Sequence variants of a nanobody against an archaeal aspartate kinase

The target is an aspartate kinase from Archaea: MEAPKVKSSAAELTRRYIDRHPSIRDCISKDLINYSSLSRLIMKELGIKNEEAVLAASRRYAMKLAKTDAEGAIIDLFEQSRLELRTRICIVVAKNEWIVLKNLDDVVKKFLAEKSTMQVLQSTNAITVISEDKHLPDITKAIGGDHIITVKENLAEITVKSPPDIEETPGAFTYLMTMLSEQDINLVEAVSCYTDTIFIVSREDMMPAFDILSKVIEGRIIPNDSH

The starting nanobody, numbered sequentially along the chain, is: QVQLVETGGGLVQPGGSLRLSCTASGFTFGVLYMNWVRQAPGKGLEWLSGISPAFSFTYYADSVKGRFTISRDNAKNTLYLQMNSLQPDDTAVYFCARSNNAGDRDEMDYWGQGTQVTVSS

In silico complex, binder last:
């Protein structure tokens, strides 16, 4: 442990000065500051001789102010998250009919007993089943072809597994979707379930999508004007 | 009114090739497994090949593996069987059939009328 600080550093004094002057903070946020002039003002008013320290602290303050609290929270969340990739994924879309749900009940029980994953999503228009390609025959047999609208095969599933804080972190899901869409990744399906964020993509998009998401999760967000 | 209509059969010399087609109507073609089955004279039904709804997975009986290729064009509602290196014992009536899974004859609910393939000198 360092010795107790009896005297405030130039950097600390500079931060406190800017903290106490809302008008300066407002001009910083609007990119209206000449930092050399600001530093000389702070030096004169506080009796500080180290111009380099005051200038560096003022610029660090401005960089911190440019970040939003919400974006910072999202970045912190994803640094505590991890990725899982699963291949050979199928999607079966069926009519929203009671017989489909009834017939899927036995399949759900079978997959639960095998500890296989299966997502069943119901809307007013359709029931969507997401599972592994190896289970496709069991799913199509249970539903019956007359009730099936579409089938997709050989897809990839990327799951972002996050700590519970994700449920109280506004914009987390949107942030991930934006990162993918800016690189022209088409999402076949996207599901947020408790702390898991699940993306289904084509086999061709699998590695590009995984690469984008891994950069976000590893905290290697590329500073850019590309959003 | 489900309909499956096979075409492309005929007479071919040993070692020759044929391409069978099966045109489907009256149901949503792209959500079902499709199969080829044959019946040689005086013999039972023999399942040959199947293909998954979105064509990612193909299945073959050992007797035809490497010689026959199943495919489908879901935009044209058509199933195909490319048959190469045909031998006299490939002589049979060839049927297409739809199913909820591959290779299970009890799950094939609709069949075409069949097309004759004859392999002889």
């Amino acid at each position: 442990m360092e010795a107790p600080k009896v005297k405030s550093s130039a950097a600390e004094l500079t931060r406190r000065y800017i903290d106490r002057h809302p008008s300066i903070r407002d001009c910083i946020s609007k990119d209206l500051i000449n930092y050399s002039s600001l530093s000389r003002l702070i030096m004169k008013e506080l009796g500080i001789k180290n111009e380099e320290a005051v200038l560096a602290a003022s610029r660090r303050y401005a960089m911190k102010l440019a970040k939003t609290d919400a974006e910072g929270a999202i970045i912190d969340l994803f640094e505590q998250s991890r990725l899982e990739l699963r291949t050979r994924i199928c999607i079966v879309v069926a009519k929203n009919e009671w017989i489909v749900l009834k017939n899927l009940d036995d399949v759900v029980k079978k997959f639960l007993a095998e500890k296989s994953t299966m997502q069943v999503l119901q809307s007013t228009n359709a029931i969507t089943v997401i599972s592994e390609d190896k289970h496709l025959p069991d799913i199509t047999k249970a539903i019956g072809g007359d009730h099936i609208i579409t089938v997709k095969e050989n897809l990839a599933e990327i799951t972002v597994k996050s700590p519970p804080d994700i449920e109280e972190t506004p914009g987390a899901f949107t942030y991930l979707m934006t990162m993918l869409s800016e690189q022209d990744i088409n999402l076949v399906e996207a599901v947020s379930c408790y702390t898991d964020t699940i993306f289904i993509v084509s086999r061709e998009d699998m590695m590009p999508a995984f690469d984008i998401l891994s950069k976000v999760i590893e905290g290697r967000i590329i500073p850019n004007d590309s959003h | 009114q489900v309909q499956l209509v096979e075409t492309g059969g005929g007479l071919v010399q040993p070692g020759g090739s044929l391409r069978l087609s099966c045109t489907a109507s009256g149901f949503t073609f792209g959500v079902l497994y499709m199969n080829w089955v044959r019946q040689a004279p005086g013999k039972g039904l023999e399942w040959l090949s199947g293909i998954s709804p979105a064509f990612s997975f193909t299945y073959y009986a050992d007797s035809v593996k490497g010689r026959f290729t199943i495919s489908r064009d879901n935009a044209k509602n058509t199933l195909y069987l490319q048959m190469n290196s045909l031998q006299p014992d490939d002589t049979a009536v060839y049927f297409c059939a739809r199913s909820n899974n591959a290779g299970d004859r009890d799950e094939m609910d609709y069949w075409g009328q069949g097309t004759q393939v004859t392999v002889s000198s």

All structures and binding effects are computational predictions, not experimental measurements.

The first round makes the edits F55S+S56G+N100L, and their predicted effect on binding, judged against the starting sequence, is a reduction. In CDR2, F55 only grazes target E153, but S56 hydrogen-bonds to it through both backbone and side chain. N100, in CDR3, bonds to target T140 and G145. The variant cannot be placed reliably, so the loss of polar side chains is only a plausible cause. The start remains the parent sequence.

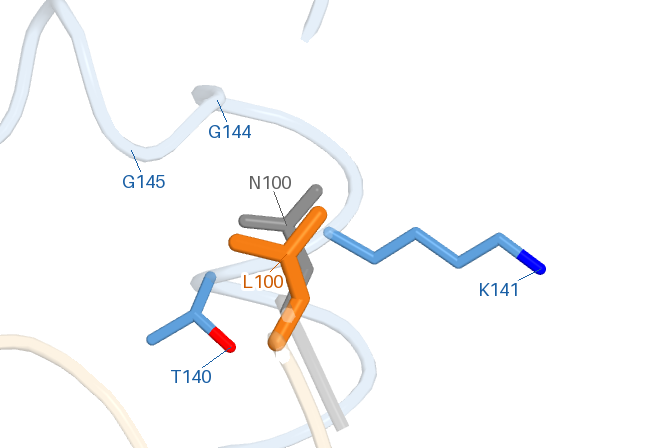
N100L near target T140, K141, G144 and G145, with the old side chain gray, the new one orange and target residues blue. Dashes in these pictures mark polar contacts in a single prediction; a bond that most other predictions lack is treated as absent in the text.

The S52P variant of the second round is, all told, predicted to bind more weakly. Proline removes the hydroxyl through which this CDR2 serine bonds to target E153, and may also distort the loop. No dependable binding mode emerges, and the edit is dropped.

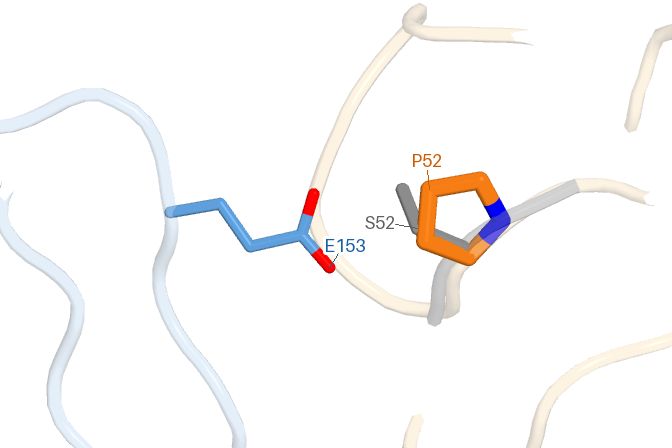
S52P overlaid on the parent pose, beside target E153.

Once F57Y is introduced in the third round, the nanobody is predicted to become a far tighter binder. F57, in CDR2, lies against target D133 and E153. Tyrosine keeps the contact with D133 and adds a hydrogen bond to it, suggesting that this acidic patch prefers a ring carrying a donor. Binder P53 also gains contact with target L136, while N100 loses its bond to target G145. This variant becomes the parent sequence.

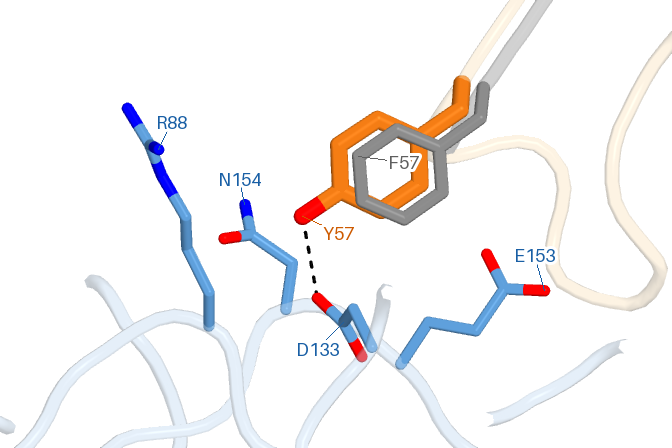
F57Y among target R88, D133, E153 and N154.

The fourth round tests S56G+N100L, and the variant is expected to associate much less readily than the parent sequence. Glycine lacks the hydroxyl that bonds to target E153, and leucine replaces a polar residue resting against target T140 and K141. The complex is too uncertain to separate these effects, but the pair is unfavorable even without F55S and is discarded.

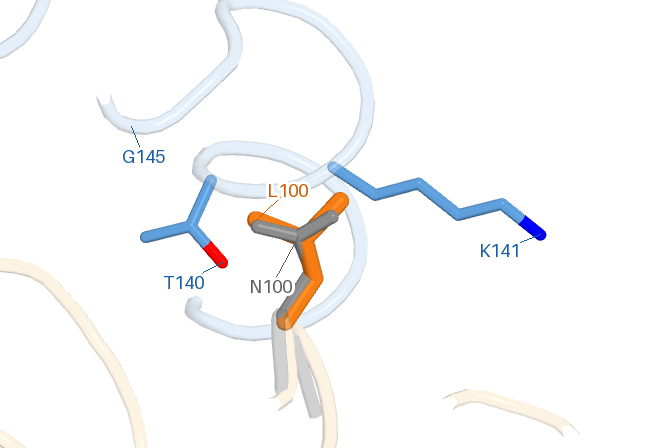
N100L overlaid on the parent pose, near target T140, K141 and G145.

In the fifth round, the computed effect of P53I+F55D+E107G is a large reduction in binding. P53 fits against the hydrophobic target residues L136 and V151, and E107, in CDR3, forms a salt bridge with target K141. Glycine cannot make that bridge, and D55 may repel target E153, though no reliable structure confirms this. The parent sequence stands.

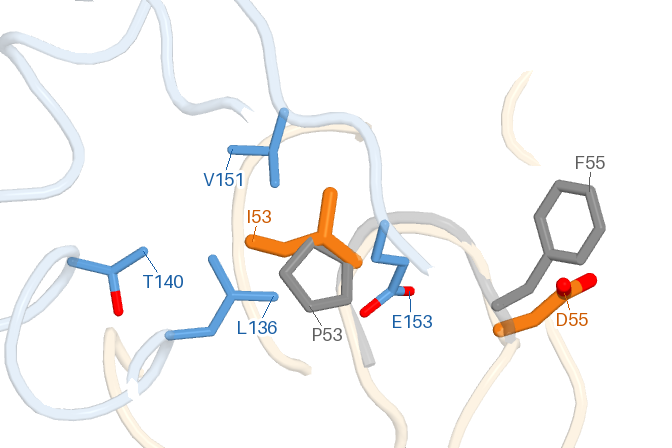
P53I and F55D with target L136, T140, V151 and E153.

The sixth round's L32Y+Y33F+A54E variant is modelled as binding far more weakly. In CDR1, L32 and Y33 touch target G145 and P137 respectively, while the backbone of A54 bonds to target E153. A glutamate so near that acid could be repelled, but the variant's placement is uncertain and no single edit can be blamed. None is kept.

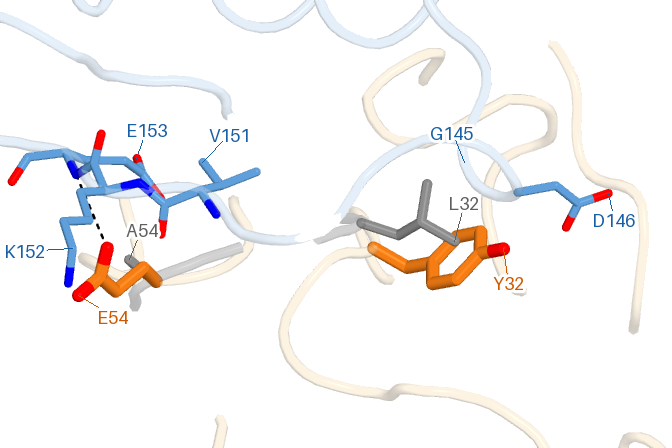
A54E and L32Y with target G145, D146, V151, K152 and E153.

With L32W introduced in the seventh round, the nanobody becomes a tighter binder in the prediction. Tryptophan rests on target G145 as leucine does, and binder R98 gains a salt bridge with target D146. The broad ring may cover the exposed backbone at the glycine better and help align the neighboring charges. W32 is carried forward.

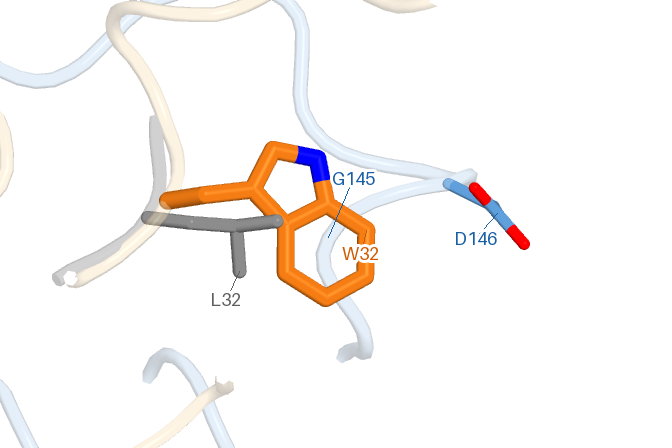
L32W beside target G145 and D146.

The eighth round tests T28A+V31Y+Y33L, which is expected to associate far less readily. Within CDR1, T28 only brushes target I149, V31 nestles among target G145, I148, T150 and V151, and Y33 meets target P137. Tyrosine may be too large for the valine's site, and leucine gives up a ring against proline. No trustworthy pose distinguishes these possibilities, and the parent sequence is retained.

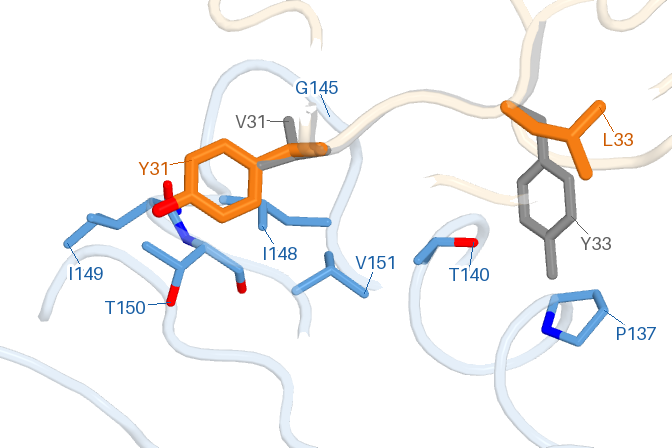
V31Y and Y33L overlaid on the parent pose, near target P137, G145, I148, T150 and V151.

The predicted effect of T28N+A102P, in the ninth round, is an improvement in binding. N28 turns a marginal contact into a hydrogen bond with the backbone of target I149. In CDR3, P102 reaches target P137, whereas alanine has no consistent partner. Either gain may offset the packing lost between P53 and target L136 and between N100 and target T140. Both edits enter the parent sequence.

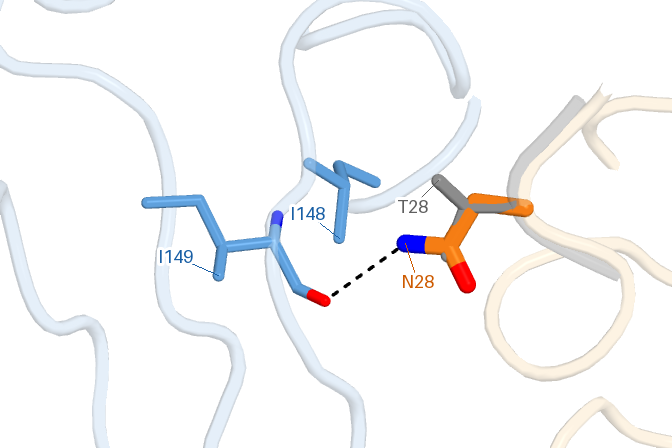
T28N beside target I148 and I149.

All told, the tenth round's S52N+S56D variant is computed to bind much more weakly. Both serines hydrogen-bond to target E153, and aspartate replaces a donor with a negative charge beside that carboxylate. Repulsion is a reasonable inference, although the variant has no well-defined pose. It is set aside.

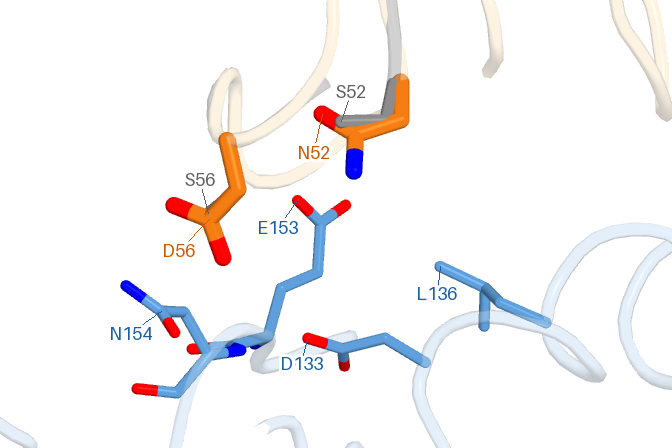
S56D and S52N overlaid on the parent pose, near target D133, L136, E153 and N154.

Once S52N+Y57N is introduced in the eleventh round, the nanobody is predicted to be a far weaker binder. N52 still bonds to target E153, but N57 makes no lasting contact, forfeiting the tyrosine's packing and hydrogen bond with target D133. This points toward position 57, though neither edit is tested alone. The parent sequence is unchanged.

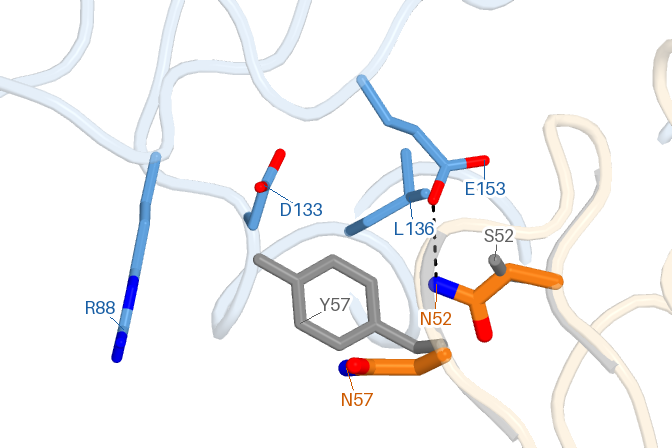
Y57N and S52N with target R88, D133, L136 and E153.

The twelfth round yields F55L+S56R+Y57K, expected to associate much less readily than the parent sequence. R56 forms a salt bridge with target D133, but loses the serine's hydrogen bonds to target E153 and approaches the positive target R88. K57 abandons D133 and, like L55, merely skims E153. Positive charge apparently cannot replace well-placed hydrogen bonds here, and the edits are dropped.

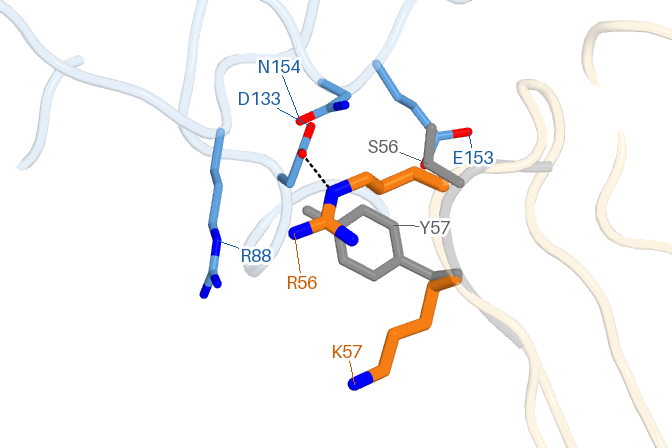
S56R and Y57K among target R88, D133, E153 and N154.

In the thirteenth round, the modelled effect of F55G+N101I+E107D is improved binding. I101, in CDR3, keeps contact with target P137 and extends to target K141, perhaps along the lysine's hydrocarbon stem, while the shorter D107 preserves the salt bridge to it. Binder position 55 stays peripheral. N28 adds a bond to the backbone of target I148, and P53 regains target L136. The edits are carried forward together, their separate contributions unresolved.

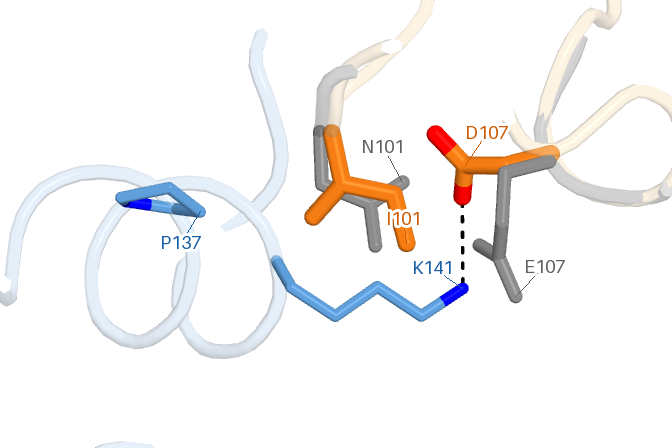
N101I and E107D beside target P137 and K141.

The G30S+V31L variant of the fourteenth round is predicted to bind far more weakly. S30 loses glycine's faint contact with target V151, and L31 exchanges target G145 for I149. N28 loses its bonds to the backbone of target I148 and I149, and W32 its contact with target D146, suggesting that the added bulk displaces CDR1. Neither edit is kept.

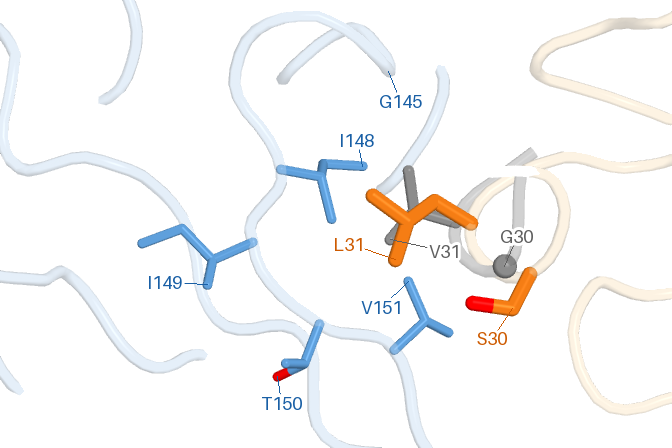
V31L and G30S with target G145, I148, I149, T150 and V151.

The best design overall comes from the thirteenth round and carries T28N+L32W+F55G+F57Y+N101I+A102P+E107D. Its interface is modelled with confidence, and it is predicted to bind far better than the start.

Its sequence is: QVQLVETGGGLVQPGGSLRLSCTASGFNFGVWYMNWVRQAPGKGLEWLSGISPAGSYTYYADSVKGRFTISRDNAKNTLYLQMNSLQPDDTAVYFCARSNIPGDRDDMDYWGQGTQVTVSS

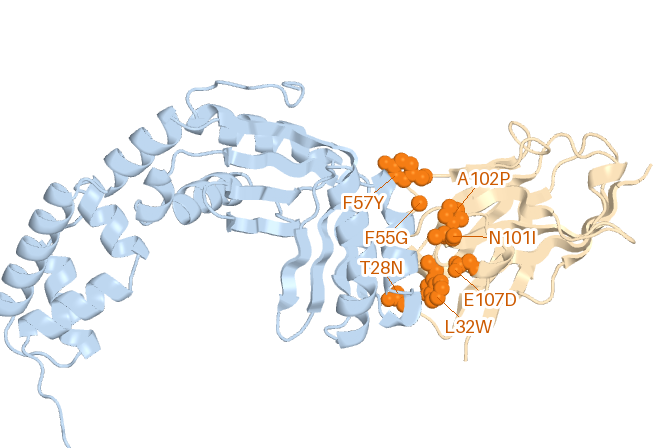
The final complex, with the target pale blue, the binder pale orange and side chains that differ from the start as orange spheres.

Against this target, the predictions favor uncharged hydrogen-bond donors in CDR2: tyrosine at binder position 57 for target D133, and serines at 52 and 56 for target E153, with P53 against target L136 and V151. In CDR1 they favor tryptophan at 32 over target G145, a compact valine at 31, asparagine at 28 for the target backbone and Y33 on target P137. In CDR3, the preferred combination keeps a polar N100, places nonpolar residues at 101 and 102 against target P137, and pairs R98 with target D146 and an acid at 107 with target K141. Only Y57 and W32 are isolated as individual gains. The predictions disfavor proline at 52, as well as combinations that enlarge residue 31, put glycine or a charge at 56, or remove the ring at 57.